# Recognition of a Dorea DUF1653 domain by a helical minibinder

A tryptophan on a helix stands out at this site on the DUF1653 domain-containing protein from Dorea. To one side of it lie methionine, isoleucine and tyrosine in a loop, and nearby are arginines and acidic residues. The binder has 63 residues and presents two helices. All structures here are computed, and each mutation's effect is inferred from a model's rating of the interface rather than measured.

Target sequence: MEKAEWKKEIDALLSSGTITDSDIEDYISKHPEIRGRDVWYYISELTAPEECKGCVHIQMSGIYPCNVCKRRNILSDYYKESVASHNSQLISHSAVNGRVVRPGQIYRHFKGNIVRVLQVAQNSELPGQYSVVYECGNSKTVWCRPYDMFLSEVDHEKYPNVTQKYRFELVKE

Starting binder: SPEDERMLDILDVEWGQLYIKLRAMVREFEARGLMADENATYREIHRIFLEVSQQIDAIRQKD

Computed backbone of the complex, before any changes:
Amino acid sequence: MEKAEWKKEIDALLSSGTITDSDIEDYISKHPEIRGRDVWYYISELTAPEECKGCVHIQMSGIYPCNVCKRRNILSDYYKESVASHNSQLISHSAVNGRVVRPGQIYRHFKGNIVRVLQVAQNSELPGQYSVVYECGNSKTVWCRPYDMFLSEVDHEKYPNVTQKYRFELVKE
Amino acid sequence: SPEDERMLDILDVEWGQLYIKLRAMVREFEARGLMADENATYREIHRIFLEVSQQIDAIRQKD
């Protein structure tokens, strides 16, 4: 998978020396074809300590709670990973595209958001139909999506420039 | 949709302005040995930022 050209430019910018928020804003203003939020998400993930891989807060460093987090600062640990995520005793669900969703897993949506699976729920009005209940770390909102759709492939006809194969790609078990 | 893309453009500008403001406030308070997240003004701006983030996510979660 080839790294996006703007990501290569950001890598070069960060390597050139001490870079301020104003330097990043200048870059964003000169590239209206790139969403500035995506640039900030990339920088936050790129500069994150290794211990922060899989944290739902990884995309917005520099503000609460990362500014007071033990892993970036020496105060409290705000890492949002479920310690129960790898328990094989969780409710078993059908595989879709060879994948199974389990509570606690961390995924990346193809539009860039990082999410944590909270539970897989059965529809009480339509037994046998399941939804993935997940939280988005960037907004703190809880969403649900049909199980099969959660594990489905990106519609590359609609999104021809997206290189991610699945709508949600596993980041951490 | 074109309507969704136009709305995302607006929201991304607001998001960026709020994010930079929050980052600057964190730096200013920490330079004085204070906790930004205990400040009422910071909390209100952060709340608005999360509302904007939720609106963005609602549009992007359609797929």

Mutations are always in the binder. Each variant is made from, and compared with, the best design so far, called the working design.

1. Leu22, which rests against target Ile63 from the first helix, is changed to Tyr. The variant scores below the working design and is set aside. No reliable complex emerges, but a larger, polar-tipped ring may fit poorly where leucine meets isoleucine.

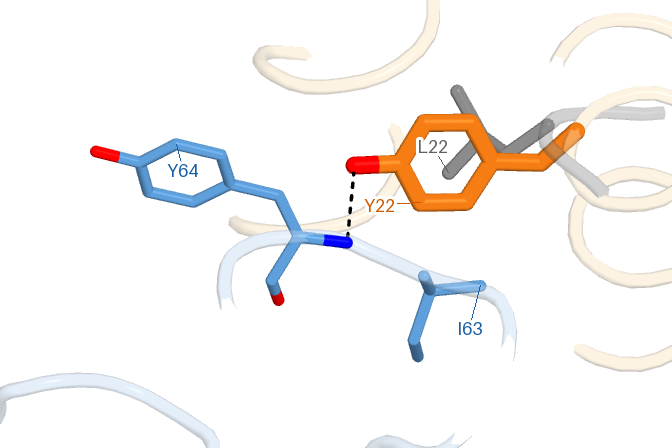
Leu22 to Tyr near target Ile63 and Tyr64, with the old side chain gray, the new one orange and target residues blue. Only one of the repeated predictions is pictured each time, with dashes for its possible hydrogen bonds; the description keeps to bonds found in a majority of the models.

2. Tyr19 to Lys replaces a ring that lies against target Trp40, Met60 and Ile63. The mutation is predicted to diminish binding and is dropped. The binder's placement becomes uncertain; a flexible, charged chain is probably a poor cover for this hydrophobic patch.

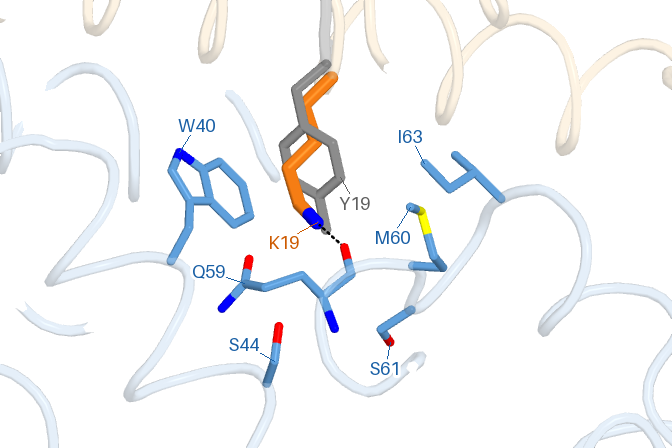
Tyr19 to Lys, with target Trp40, Met60 and Ile63.

3. Glu30 to Thr alters a residue near the end of the first helix that hydrogen-bonds to target Asn67. The variant scores level with the working design, which stays. Thr30 makes no lasting contact, so this bond appears dispensable.

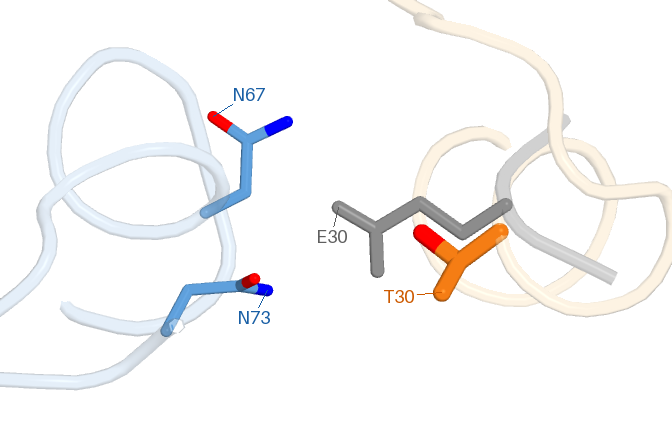
Glu30 to Thr, with target Asn67 and Asn73.

4. Asp9 to Leu is combined with Leu22 to Tyr. The aspartate forms a salt bridge with target Arg35, and Leu22 touches Ile63. The modelled interface deteriorates sharply, and the pair is rejected. No dependable arrangement is found, but the drop exceeds that for Tyr22 alone, suggesting an added cost for denying Arg35 a polar partner.

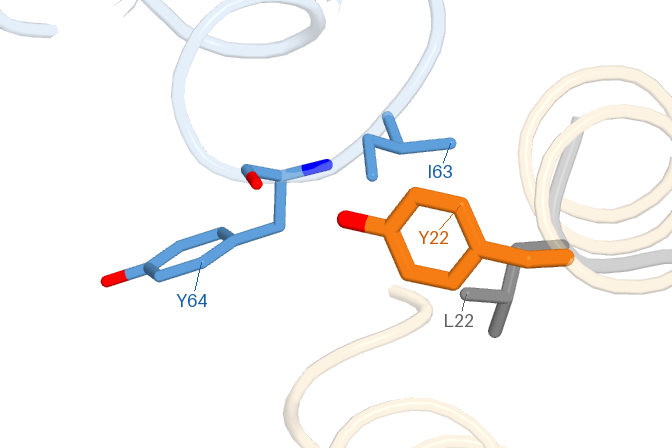
Leu22 to Tyr, overlaid on the working design's pose, near target Ile63 and Tyr64.

5. Tyr42 to Val changes a second-helix residue that lies against target Tyr64 and hydrogen-bonds to its backbone. This variant is predicted to bind more weakly and is not kept. Its pose is unresolved, though valine has neither the reach nor the hydroxyl to reproduce those contacts.

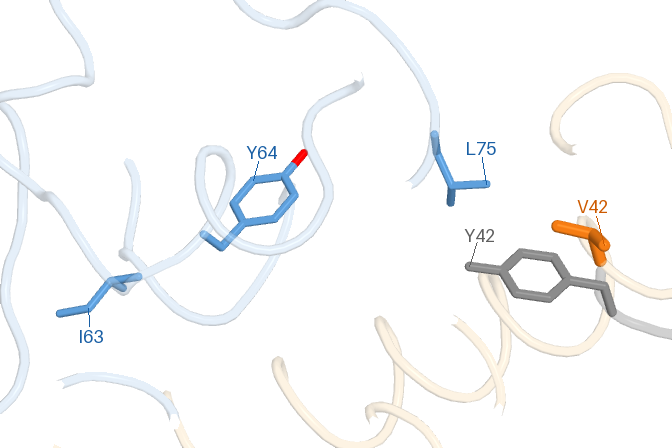
Tyr42 to Val, with target Ile63, Tyr64 and Leu75.

6. Leu8 to Gly and Ile56 to Arg replace side chains that lean on target Arg35 and Arg37, respectively. The modelled interaction gets much weaker, and both are discarded. The model cannot place the binder with confidence. Glycine may loosen the helix and Arg56 may repel Arg37, but their effects cannot be separated.

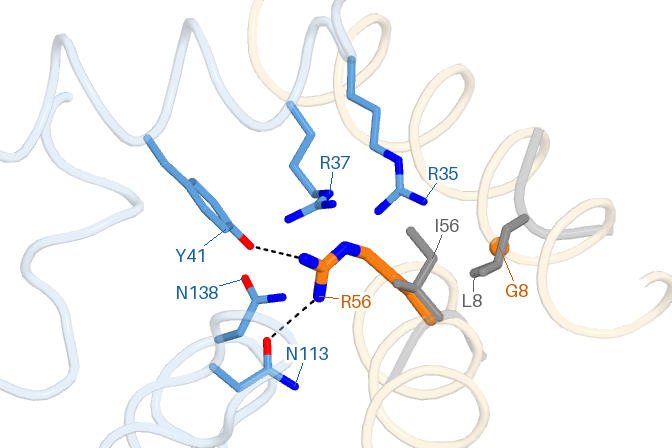
Ile56 to Arg and Leu8 to Gly, near target Arg35 and Arg37.

7. Arg60 to Asn acts near the end of the second helix, where the arginine touches target Arg37 and Lys111, hydrogen-bonds with the Lys111 backbone and sits close to Arg35. The mutation is predicted to boost binding and enters the working design. Asn60 still touches Lys111, while binder Asp12 trades its salt bridges for hydrogen bonds to the backbone of target Gly36 and Arg37. Removing a positive charge from a positive cluster probably relieves repulsion.

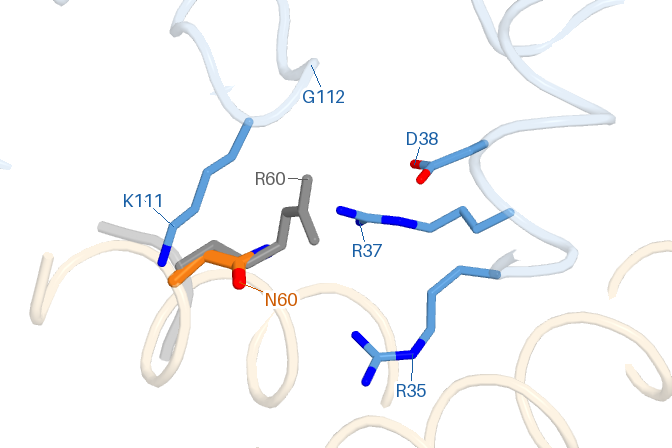
Arg60 to Asn, with target Arg35, Arg37 and Lys111.

8. Asp9 to Thr comes with Ser53 to His. Asp9 pairs with target Arg35, and Ser53, on the second helix, touches Ser139. The modelled interface improves, and both are carried forward. Thr9 hydrogen-bonds to Arg35, while His53 hydrogen-bonds to target Arg37 and lies against it and Met60. The imidazole may fill space that serine leaves empty, although neither mutation is tested alone.

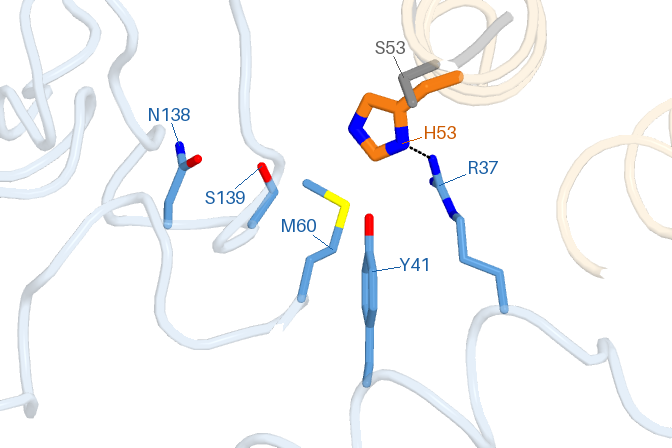
Ser53 to His, with target Arg37, Met60 and Ser139.

9. Tyr19 to Ile, Ile20 to His and Ile56 to Gln are made together. Tyr19 covers the target's Trp40 patch and hydrogen-bonds to the Ser61 backbone, Ile20 meets Asp21, Glu25 and Trp40, and Ile56 meets Arg37. The variant scores far below the working design and is abandoned. With no trustworthy pose, the cause is unclear, but losing the ring and making two nonpolar contacts polar could all contribute.

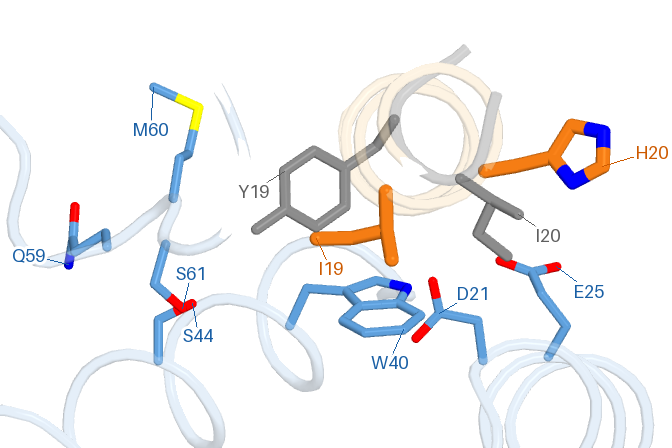
Tyr19 to Ile and Ile20 to His, overlaid on the working design's pose, near target Asp21, Glu25, Trp40 and Met60.

10. The next variant carries Arg32 to Gln, Asp37 to His and Gln61 to Ala. Of these, only Asp37, in the loop between the helices, has a steady contact at this stage, with target Tyr64. The variant is predicted to bind more tightly and becomes the working design. His37 reaches both Tyr64 and Val68, while Gln32 and Ala61 have no consistent partner. A ring plausibly suits that nonpolar surface better than a carboxylate, but the gain belongs to the three together.

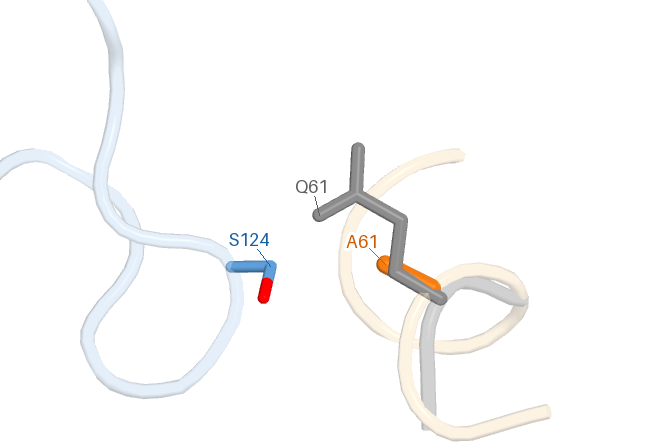
Gln61 to Ala near target Ser124, with the earlier binder overlaid on the new pose.

11. Gln17 to His joins Leu22 to Tyr and Tyr42 to Met. Gln17 only grazes target Glu25, whereas Leu22 and Tyr42 engage Ile63 and Tyr64. Predicted binding falls steeply, and none is retained. No convincing complex forms in the model. The result fits the earlier losses at positions 22 and 42, which face the same target loop.

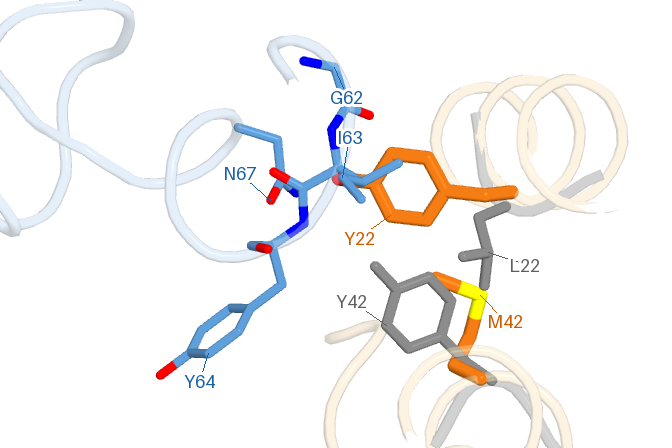
Leu22 to Tyr and Tyr42 to Met, overlaid on the working design's pose, near target Ile63 and Tyr64.

12. Phe49 to Leu and Asp57 to Gln both lie on the second helix. Phe49 presses on target Met60 and Ile63, and Asp57 now forms a salt bridge with Arg37. The modelled interaction gets weaker, so the working design stands. Leu49 only brushes its partners, and Gln57 has no stable contact. Either the smaller hydrophobe or the missing charge could be responsible.

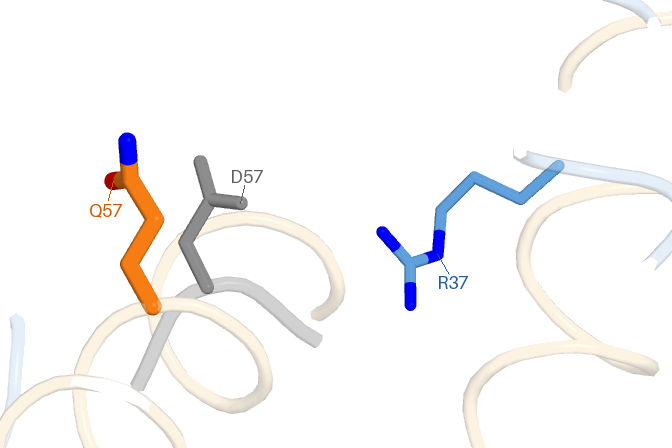
Asp57 to Gln, with target Arg37.

13. Ile20 to Leu is paired with Phe49 to Arg. Ile20 touches target Asp21, Glu25 and Trp40, and Phe49 touches Met60 and Ile63. The modelled interface deteriorates markedly, and neither is adopted. Leu20 keeps the same partners. Arg49 retains Met60 and hydrogen-bonds to the target's Asn138 backbone but loses Ile63. A charge on the hydrophobic patch is the likelier cause, though it is not isolated.

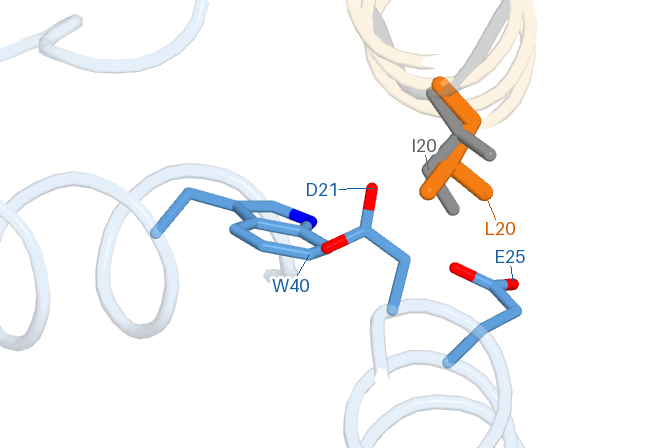
Ile20 to Leu near target Asp21, Glu25 and Trp40, with the earlier binder overlaid on the new pose.

14. Gly16 to Val adds a side chain to the first helix where glycine scarcely reaches target Glu25. The variant scores above the working design and replaces it. Val16 settles against target Gly36, binder Trp15 regains contact with Tyr41, and binder Tyr19 shifts its backbone hydrogen bond from Ser61 to Gly62. Valine probably fills a gap left by facing glycines.

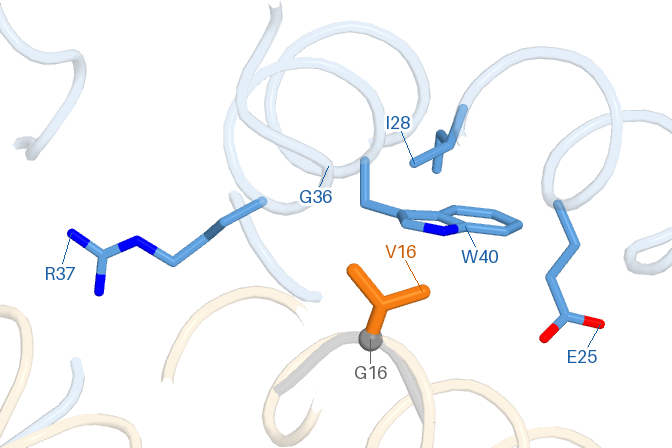
Gly16 to Val near target Gly36, Arg37 and Trp40, with the earlier binder overlaid on the new pose.

15. Val13 to Arg, Ile20 to Phe and Glu38 to Lys are introduced together. Only Ile20 has regular partners, now target Glu25 and Trp40. Predicted binding is essentially unchanged, and the working design remains. Phe20 additionally reaches Asp21 and Ile24, and the new charges contact nothing steadily. Binder Trp15 loses Met60 and His53 loses Tyr41, which may offset the extra packing.

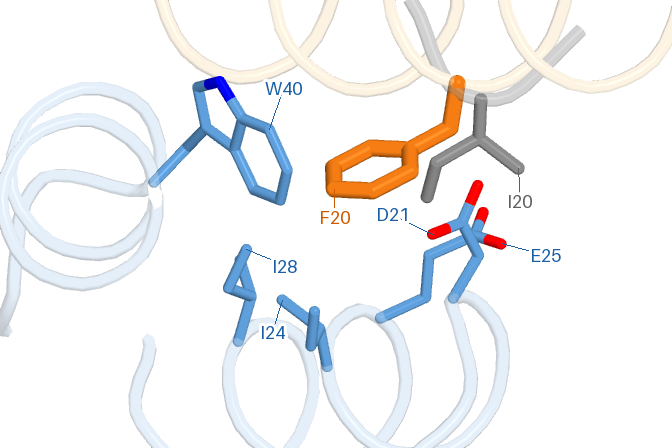
Ile20 to Phe, with target Asp21, Ile24, Glu25 and Trp40.

16. Gln17 to Ala and Gln54 to Arg accompany Ile20 to Phe. Gln17 has no steady partner, Gln54 hydrogen-bonds to target Thr141, and Ile20 touches Glu25 and Trp40. The variant scores about even with the working design and is not adopted. Phe20 spreads as before, Ala17 stays clear of the target, and Arg54 loses Thr141. The ring seems tolerated and the hydrogen bond inessential, unless their effects cancel.

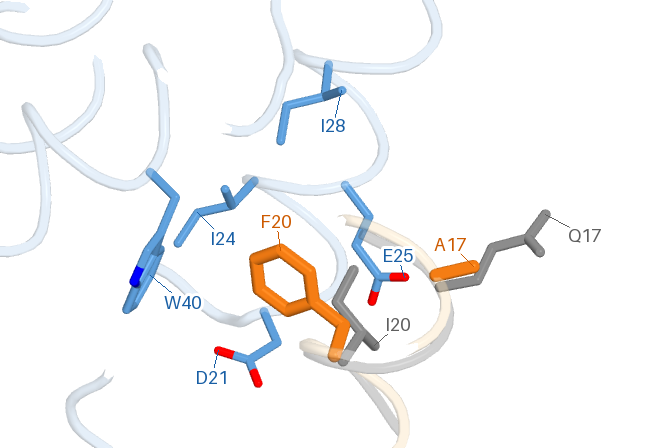
Ile20 to Phe and Gln17 to Ala, near target Ile24, Glu25 and Trp40.

The best design overall is variant 14, which carries Thr9, Val16, Gln32, His37, His53, Asn60 and Ala61. It scores far above the starting binder, and its interface is predicted with confidence.

Final binder: SPEDERMLTILDVEWVQLYIKLRAMVREFEAQGLMAHENATYREIHRIFLEVHQQIDAINAKD

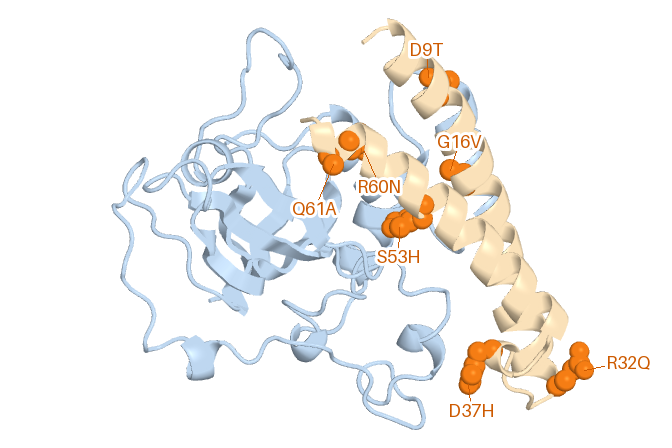
The final complex, with the target pale blue, the binder pale orange and side chains that differ from the start as orange spheres.

The predictions favor a binder that covers target Trp40, Met60 and Ile63 with aromatic side chains at positions 15, 19 and 49, supported by Leu22 and a hydrophobe at 20. They favor Val16 against target Gly36, and Tyr42 against target Tyr64, with His37 alongside. Around target Arg35, Arg37 and Lys111, the preferred designs offer acidic or neutral polar partners (Thr9, Asp12, His53, Asp57 and Asn60) beside nonpolar Ile56. Binder Arg23 and Arg27 pair with target Asp21, and Asp63 with Lys111 and Lys158, though these positions are never varied. Peripheral hydrogen bonds from positions 30 and 54 appear to matter less. The predictions argue against positive charge beside the target's basic cluster, charged side chains on its hydrophobic patch, tyrosine at 22, and giving up the rings at 19, 42 or 49.